# Minibinder design against a Bet v I/Major latex protein domain-containing protein

The target was a Bet v I/Major latex protein domain-containing protein from Myrtales.

Target sequence: MGLEGKLEFEVEIQSSADEFYNIWRNHMYHLPNASSDAVQSVQLHEGEWHSEDAVKLWTYTVEGKTLTVKERIEVDDANKVLIFNIIGGDLLEEFKTFKAIVKMIAKSDGRGSLAKWTLEYEKLHEGVADPTACKDLEIKLTKDTDAHIINNA

Starting binder: SREELEAALAELERRYLEELESGYQSYPSLVREEPGEAPELIRDFEGFLERAERLYERERRAIERAAQ

Here is the predicted structure of the unmutated complex.
């Protein structure tokens, strides 16, 4: 029984891959406006906002509980891939390592796009549950971001 | 216990101050990159301050209630 795990899931959205990618790559401080019941803040903890070396501090709510994490982003702009490496905070009380990966895929008809998410993790011990609450959060944030883009188009 | 209450309140304050410090780092960095967005960024920052304070007060009251 291994401690390493992975959850893969996809969310179909109406916004283009470029529009969604731009929000998550450059404008995550809008997330509290897009998903006010789940995200209280995303703020710069270290470095400069748009830098790949930046560390962002998230304050967010899952199942009625307020949590914080610190993340460092890796980007592949050409393929519209973002990797969110968790380097501190509440998730690391249960996980030795945790990263979230999103790849934005344009649809062939040019209408809407697909957000392909992967959560890769190693649990601290066998009693730790798979991070389905994190999966549910990413699905919600993806849909709320989509709605935010559409409502402000 | 009193020791547990005091530790919980101290940790809440540490998290709140860290959040504020991060916000104060965010907005100058954003303005340097997006100077034409400064009015919107200022409004976003004011909203952030209000949300951070509300969260702090809500959590503080919850901690104090749990200690009764």
């Amino acid at each position: 029984m291994g401690l390493e795990g992975k959850l893969e899931f996809e969310v179909e959205i109406q916004s283009s891959a470029d529009e969604f990618y731009n929000i998550w790559r450059n404008h995550m401080y809008h997330l509290p406006n897009a998903s006010s019941d789940a995200v209280q803040s995303v703020q710069l903890h270290e470095g400069e906002w748009h830098s790949e070396d930046a560390v962002k501090l998230w304050t967010y709510t899952v199942e009625g509980k307020t949590l914080t994490v610190k993340e460092r982003i890796e980007v592949d702009d050409a393929n519209k891939v973002l990797i969110f490496n968790i380097i501190g905070g509440d998730l690391l009380e249960e996980f030795k390592t945790f990263k979230a990966i999103v790849k934005m895929i344009a649809k062939s008809d040019g209408r809407g796009s697909l957000a392909k998410w992967t959560l890769e993790y190693e649990k601290l011990h066998e009693g730790v549950a798979d991070p389905t609450a994190c999966k549910d959060l990413e699905i919600k944030l993806t849909k709320d971001t989509d709605a935010h883009i559409i409502n402000n188009a | 216990s009193r020791e547990e209450l005091e530790a919980a309140l101290a940790e809440l304050e540490r998290r709140y101050l860290e959040e504020l410090e991060s916000g104060y780092q965010s907005y100058p960095s954003l303005v340097r990159e997006e100077p034409g967005e400064a009015p919107e960024l200022i409004r976003d920052f004011e909203g952030f301050l209000e949300r951070a304070e509300r969260l702090y007060e809500r959590e503080r009251r919850a901690i104090e209630r749990a200690a009764q």

All structures and binding effects described here were predicted by computation, not measured.

## Candidate 1: p.Arg15Lys, p.Tyr27Phe, p.Glu59Gln

On the binder's first helix, Arg15 formed a salt bridge with target Asp90 and Tyr27 grazed target Gln43. On the second, Glu59 brushed target Thr66.

The modelled interaction was essentially unchanged, and the starting binder remained the working design. Lys15 kept the salt bridge, suggesting that either positive side chain could serve. Phe27 made no lasting contact, and Gln59 stayed marginal.

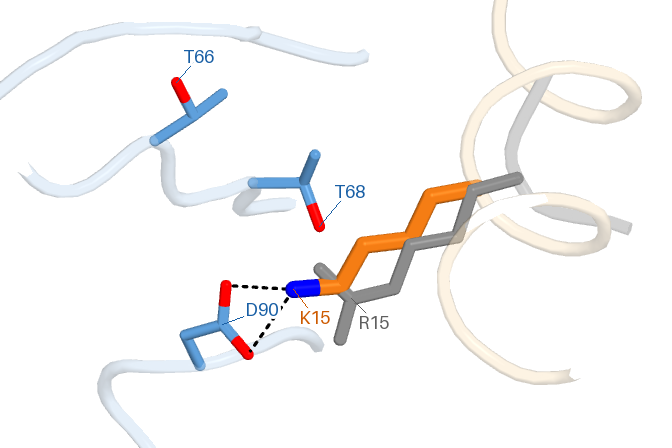
p.Arg15Lys with target Thr66, Thr68 and Asp90, showing the old side chain in gray, the new in orange and target residues in blue. These views use one predicted model apiece and draw its polar contacts as dashes; the description keeps to bonds found in a majority of the models.

## Candidate 2: p.Glu19Met, p.Ser26Thr, p.Asp44Val

Binder Glu19 hydrogen-bonded to target Ser41. Ser26 bonded to the target's Gln43 and Leu44 backbone while resting against its Trp49. Asp44, on the second helix, skimmed target Tyr29, His30 and Asn33.

The modelled interface improved, making this the working design. Met19 lay against target Thr59, Val44 met target Tyr29, and Thr26 preserved serine's contacts, although binder Ser22 lost its bond to the target's Leu44 backbone. Exchanging carboxylates for nonpolar groups may have made burial easier, but no replacement was tested alone.

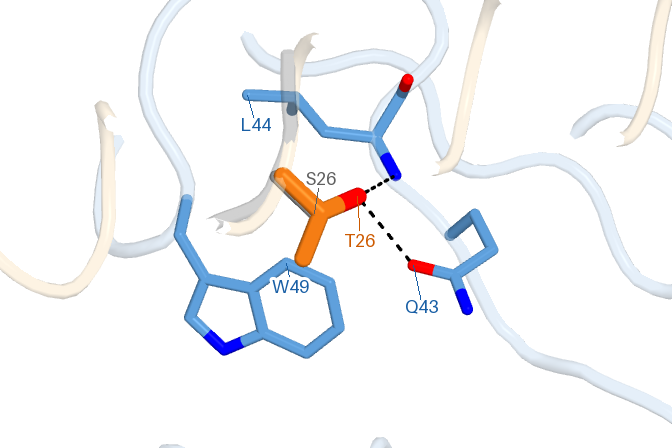
p.Ser26Thr with target Gln43, Leu44 and Trp49.

## Candidate 3: p.Leu30Asp, p.Leu41Tyr

Both binder leucines leaned on target Tyr29, one from each helix, and Leu30 also reached target Trp49.

The modelled interface deteriorated sharply, and the candidate was dropped. No reliable binding arrangement emerged. Aspartate probably suited the aromatic patch poorly, and tyrosine may have been too large for leucine's space.

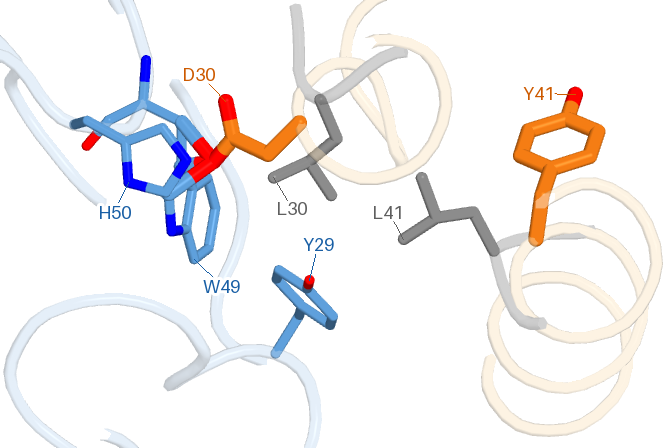
p.Leu30Asp and p.Leu41Tyr with target Tyr29, Trp49 and His50.

## Candidate 4: p.Glu18Gln, p.Glu33Asp, p.Arg51Asn

Binder Glu18 paired with target Lys70 and touched target Leu57. Glu33 lay against and hydrogen-bonded to target His50, close to the like-charged target Glu48. Arg51 contacted the target's Pro32 and bonded to its Gln40 backbone.

The modelled interaction became much weaker, so none of these was kept. The binder could not be placed with confidence. Despite their mild appearance, the replacements removed the charge facing Lys70 and shortened side chains that may have needed their reach.

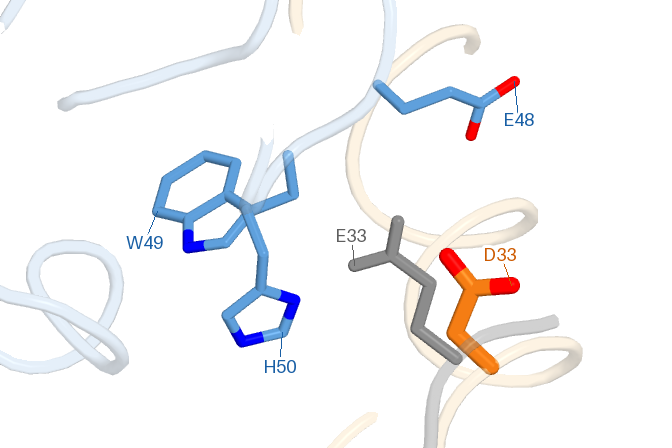
p.Glu33Asp, superimposed on the working design, with target Glu48, Trp49 and His50.

## Candidate 5: p.Thr26Val, p.Glu33Tyr

Binder Thr26 hydrogen-bonded to the target's Gln43 and Leu44 backbone, while Glu33 engaged the loop residue His50 of the target.

This pair was rejected after a severe deterioration of the modelled interface. The binder's position was left uncertain. Valine matches threonine's shape but lacks its hydroxyl, so lost hydrogen bonding was a plausible cause, as was tyrosine's bulk beside the loop.

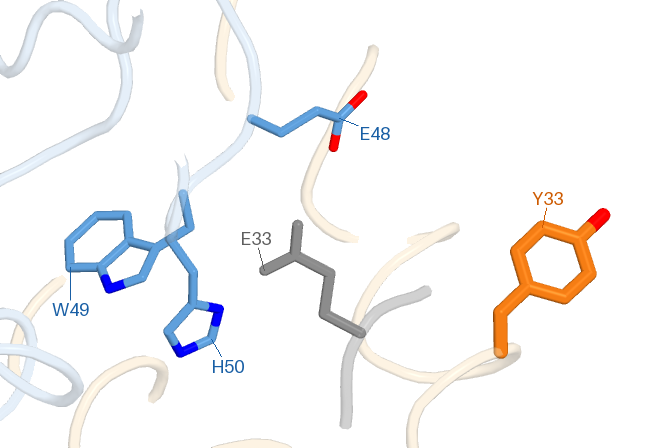
p.Glu33Tyr, superimposed on the working design, with target Glu48, Trp49 and His50.

## Candidate 6: p.Ser22Ala, p.Glu40Ser

Binder Ser22 sat against target Gln43 and Leu57, no longer hydrogen-bonding to the target. Glu40, early in the second helix, only grazed target His30.

The modelled interaction grew stronger, and this became the working design. Ala22 retained serine's contacts, Ser40 had no persistent partner, and some contact with target His50 was lost. The contacts did not explain the gain, though alanine favours helices and would avoid burying an unpaired hydroxyl.

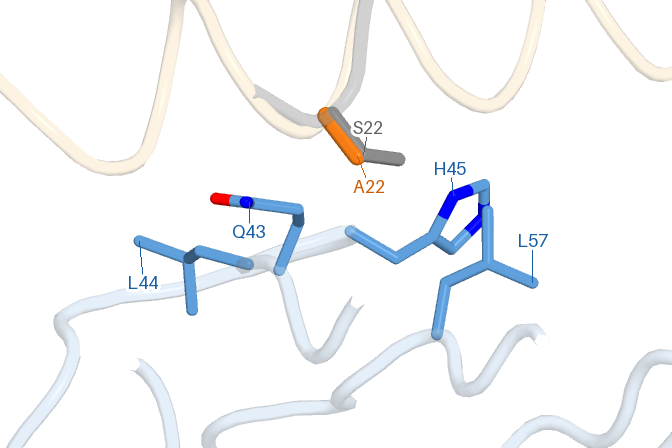
p.Ser22Ala with target Gln43, Leu44, His45 and Leu57.

## Candidate 7: p.Arg32Ala, p.Phe48Tyr

Binder Arg32 made a salt bridge with target Glu48. From the second helix, Phe48 covered the target's strand residues Ser41 and Gln43.

The modelled interaction was far weaker, and the working design stood. No dependable complex was predicted. Alanine could not maintain the charge pair, and tyrosine's hydroxyl may have crowded the strand; either could have been responsible.

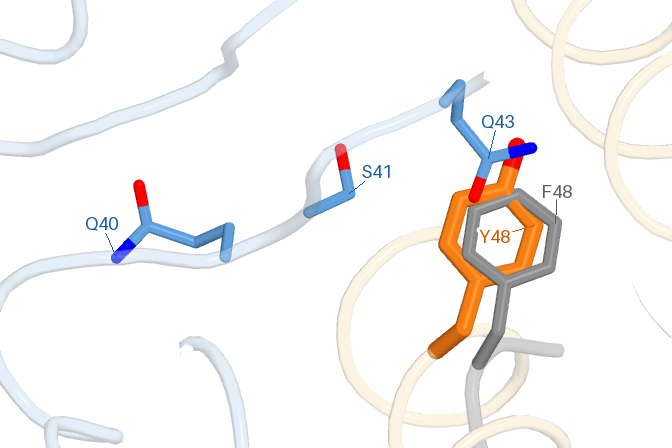
p.Phe48Tyr with target Gln40, Ser41 and Gln43.

## Candidate 8: p.Glu34Asp, p.Ser40Glu, p.Glu59Gln

Neither Glu34, in the binder's connecting loop, nor Ser40 consistently touched the target. Glu59 hydrogen-bonded to target Thr66.

The modelled interface held about level, and the replacements were not adopted. Asp34 and Glu40 remained unengaged, while Gln59 rested on Thr66. Binder Arg15 gained a bond to target Thr68, but Val44 lost target Tyr29 and Arg51 its backbone bond. Since restoring Glu40 had no evident cost, Ala22 seemed the likelier source of the previous gain.

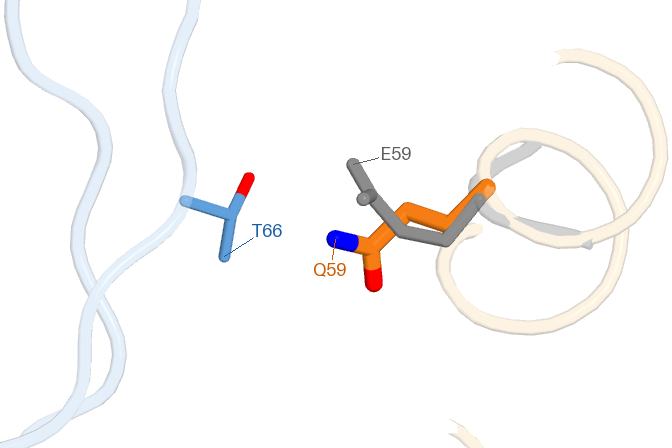
p.Glu59Gln with target Thr66.

## Candidate 9: p.Ala22Leu, p.Glu34Asp

Binder Ala22 nestled against target Gln43 and Leu57, whereas Glu34 had no regular partner.

A large deterioration of the modelled interface ruled this candidate out. The binder adopted another orientation, with neither new residue engaging the target. Asp34 had been tolerated in candidate 8, so leucine probably overfilled the space at position 22.

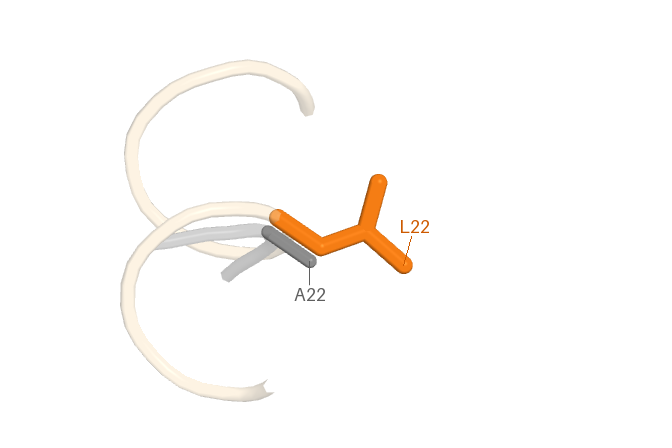
p.Ala22Leu, with the old and new binders superimposed.

## Candidate 10: p.Glu34Asp, p.Pro39Ala

Binder Glu34 and Pro39, the latter near the start of the second helix, both lacked lasting target contacts.

The modelled interaction weakened greatly, and the pair was discarded. No trustworthy placement was found, which direct contacts could not explain. Given the earlier tolerance of Asp34, proline's rigidity may have helped position the helices.

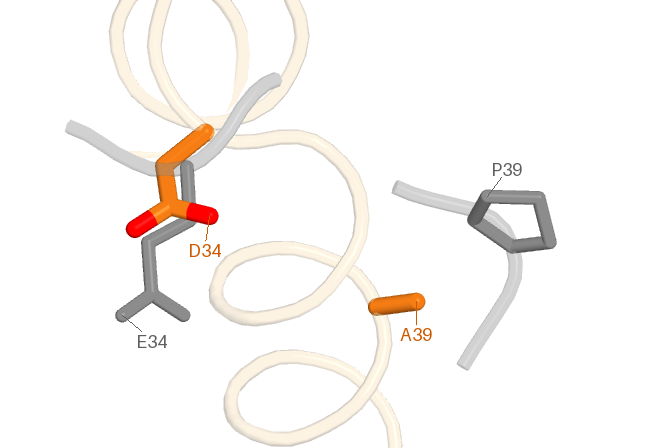
p.Glu34Asp and p.Pro39Ala, superimposed on the working design.

## Candidate 11: p.Arg15Glu, p.Glu18Arg, p.Arg51Tyr

Binder Arg15 and Glu18 formed salt bridges with target Asp90 and Lys70, respectively. Arg51 reached the target's Pro32 and Gln40 backbone.

The working design was retained, as the modelled interface deteriorated badly. The prediction gave no convincing complex. Both reversals would have set like charges face to face, and tyrosine was unlikely to reproduce arginine's backbone bond.

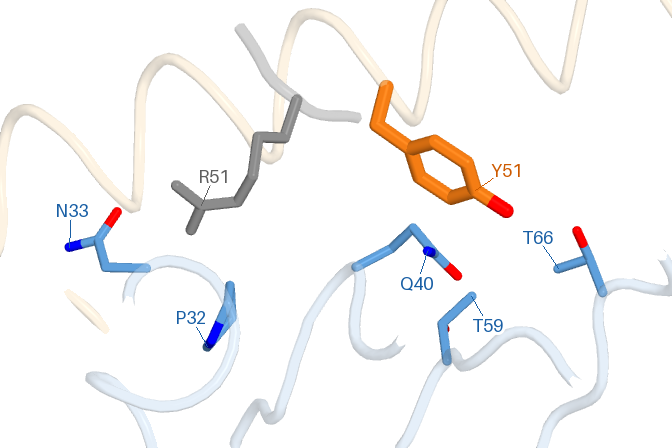
p.Arg51Tyr with target Pro32, Asn33, Gln40, Thr59 and Thr66.

## Candidate 12: p.Thr26Val, p.Val44Tyr, p.Arg51Ile

Binder Thr26 bonded to the target's Gln43 and Leu44 backbone, Val44 touched its Tyr29, and Arg51 bonded to its Gln40 backbone.

The modelled interaction was much weaker, and nothing was carried forward. The binder docked differently, with all three new residues out of regular contact. Val26 and Ile51 could offer no side-chain hydrogen bonds, and Tyr44 added bulk, but their effects could not be separated.

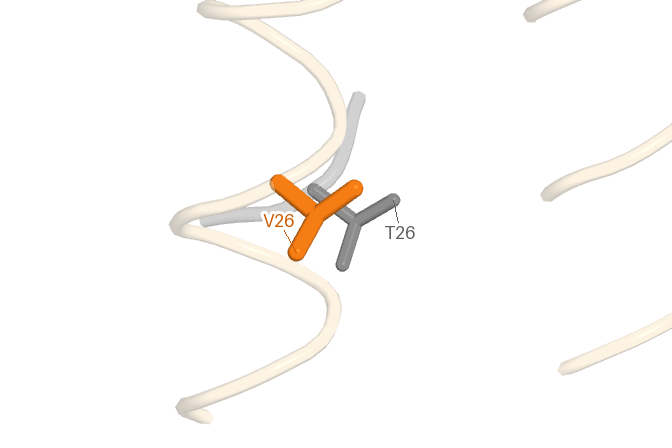
p.Thr26Val, with the old and new binders superimposed.

## Candidate 13: p.Ser29Ala, p.Ser40Glu

Binder Ser29 hydrogen-bonded to the target's Glu48 and Trp49 backbone. Ser40 had no stable contact.

The modelled interface deteriorated heavily, so the candidate was set aside. Ala29 merely brushed target Leu44, Glu40 met target His30, and binder Arg32 lost its salt bridge to target Glu48. With Glu40 tolerated earlier, the missing hydroxyl was the likely cause, apparently loosening the hold on the target's loop.

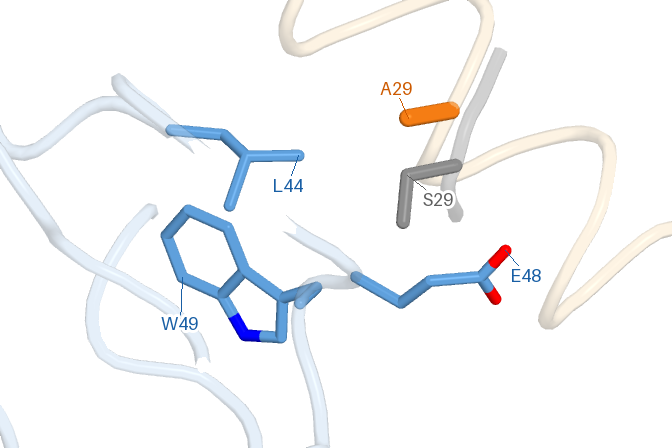
p.Ser29Ala with target Leu44, Glu48 and Trp49.

## Candidate 14: p.Ala22Ile, p.Ser29Tyr, p.Leu30Pro

Along the binder's first helix, Ala22 touched target Gln43 and Leu57, Ser29 bonded to target Glu48 and Trp49, and Leu30 contacted target Tyr29 and Trp49.

A far weaker modelled interaction left the working design in place. The binder was repositioned: Ile22 was disengaged, Tyr29 met target Thr59, and Pro30 skimmed target Gln40 and Thr66. Added bulk at close-fitting positions and a helix-disrupting proline could each have contributed.

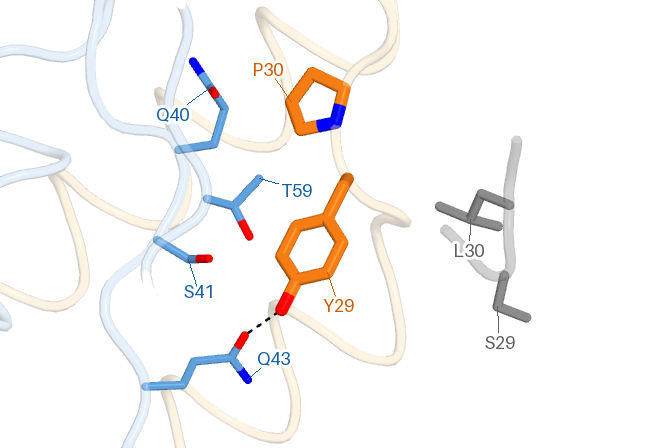
p.Ser29Tyr and p.Leu30Pro, with the binders superimposed, beside target Gln40, Ser41, Gln43 and Thr59.

## Candidate 15: p.Phe48Tyr, p.Leu55Val, p.Arg58Glu

On the binder's second helix, Phe48 covered target Ser41 and Gln43, Leu55 lay against target Gln40 and Thr66, and Arg58 grazed target Thr61 and Thr66.

The modelled interface deteriorated drastically, and these replacements were dropped. No clear binding mode remained. Tyr48 recurred from candidate 7, adding suspicion without proof, since the shorter Val55 or reversed charge at 58 could also have mattered.

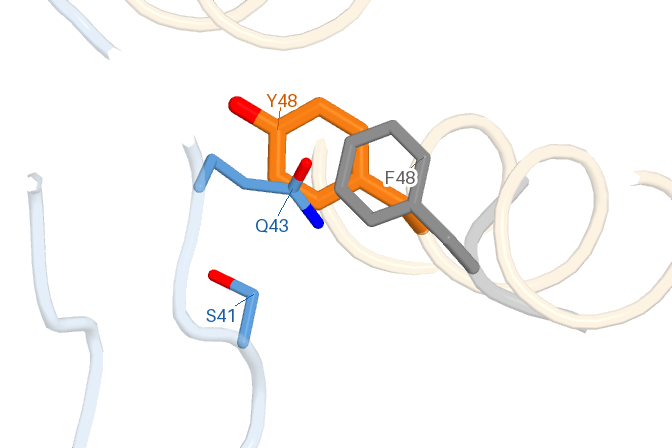
p.Phe48Tyr with target Ser41 and Gln43.

## Candidate 16: p.Ser29Lys, p.Leu41Tyr

Binder Ser29 bonded to the target's Glu48 and Trp49 backbone, and Leu41 rested against target Tyr29.

This candidate's modelled interaction was much weaker, and it was rejected. Its placement was unreliable. Although lysine complements Glu48 in charge, it was probably too long to replace serine's close bonds. Tyr41, also present in candidate 3, remained another suspect.

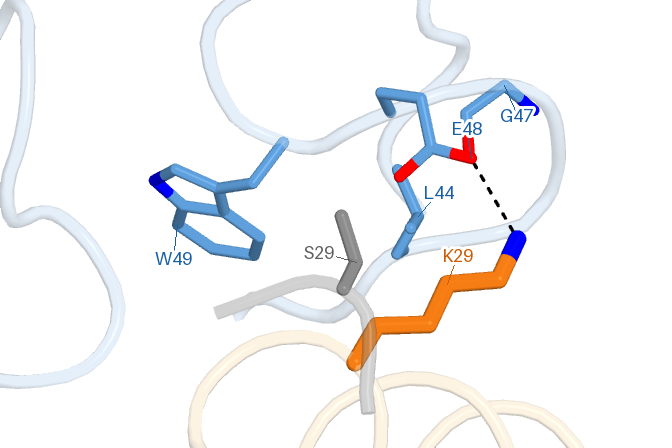
p.Ser29Lys with target Leu44, Gly47, Glu48 and Trp49.

## Candidate 17: p.Ser29Ala, p.Arg58Gln, p.Glu59Gln

Binder Ser29 bonded to the target's Glu48 and Trp49 backbone, Arg58 brushed its Thr61 and Thr66, and Glu59 bonded to its Thr66.

The modelled interface suffered a large deterioration, and the working design stayed. Gln59 still bonded to Thr66, but Ala29 and Gln58 were disengaged. Binder Arg32 again lost target Glu48, and Thr26 lost its bond to target Gln43. The resemblance to candidate 13 pointed to serine's hydroxyl.

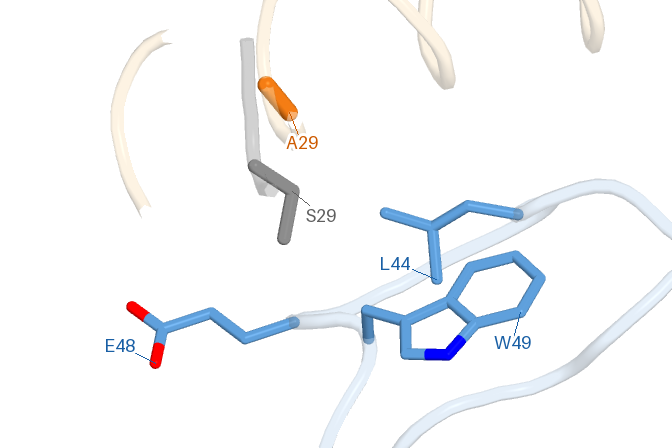
p.Ser29Ala with target Leu44, Glu48 and Trp49.

## Candidate 18: p.Ala22Pro, p.Glu33Gln

Binder Ala22 contacted target Gln43 and Leu57, and Glu33 leaned on target His50.

The modelled interaction became far weaker, so neither replacement was kept. Pro22 retained only Gln43, and Gln33 had no lasting partner. Binder Glu18 lost target Leu57 and Lys70, and Ser29 lost target Glu48, despite new bonds elsewhere. Such scattered losses suggested that proline distorted the helix, although Gln33 may have contributed.

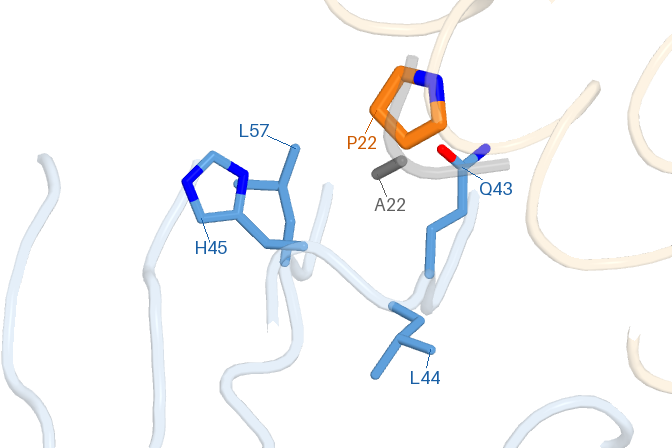
p.Ala22Pro with target Gln43, Leu44, His45 and Leu57.

## Candidate 19: p.Glu18Ala, p.Ala22Arg, p.Glu59Gln

Binder Glu18 engaged target Lys70 and Leu57, Ala22 touched target Gln43 and Leu57, and Glu59 bonded to target Thr66.

The modelled interface deteriorated steeply, and the candidate was discarded. Arg22 kept alanine's partners and added a bond to Gln43, but Ala18 lost contact and Gln59 only grazed Thr66. Binder Arg15, Thr26 and Ser29 also lost bonds, to target Asp90, Gln43 and Trp49 respectively. Arginine's bulk and the missing Glu18 salt bridge may together have shifted the helix.

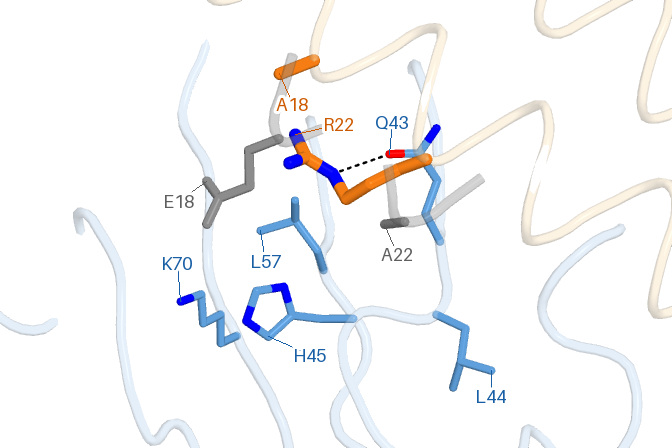
p.Ala22Arg and p.Glu18Ala with target Gln43, Leu44, His45, Leu57 and Lys70.

## The final design and the target's preferences

Candidate 6 was the best overall, carrying p.Glu19Met, p.Ser22Ala, p.Ser26Thr, p.Glu40Ser and p.Asp44Val. Its interface was confidently predicted, and its modelled interaction was far stronger than the starting binder's.

Final binder: SREELEAALAELERRYLEMLEAGYQTYPSLVREEPGEAPSLIRVFEGFLERAERLYERERRAIERAAQ

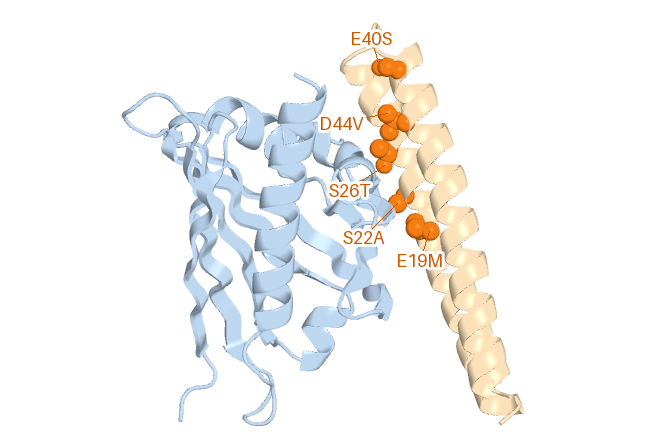
The final complex, with the target pale blue, the binder pale orange and side chains differing from the start as orange spheres.

The predictions favoured a first helix with small side chains at its closest approaches: alanine at binder position 22 against target Gln43 and Leu57, and hydroxyls at 26 and 29 bonding to the target's Gln43, Glu48 and nearby backbone. Complementary charges flanked them: arginine or lysine at 15 for target Asp90, glutamate at 18 for target Lys70, and arginine at 32 for target Glu48. Binder Glu33 lay against target His50.

Moderately sized nonpolar residues were favoured around target Tyr29 and Trp49, supplied by binder Leu30, Leu41 and Val44, with Met19 against target Thr59. The second helix added Phe48 over target Ser41 and Gln43, Leu55 against target Gln40 and Thr66, and the long Arg51 reaching the target's Gln40 backbone. Binder positions 34, 40 and 59 tolerated the modest changes tried.

Because replacements came in groups, individual preferences remained inferences. The predictions argued most clearly against enlarging binder position 22 or losing Ser29. They also disfavoured candidates that removed the hydroxyl at 26, broke the charge pairs, put tyrosine at 41 or 48, added proline to the first helix, or replaced Pro39.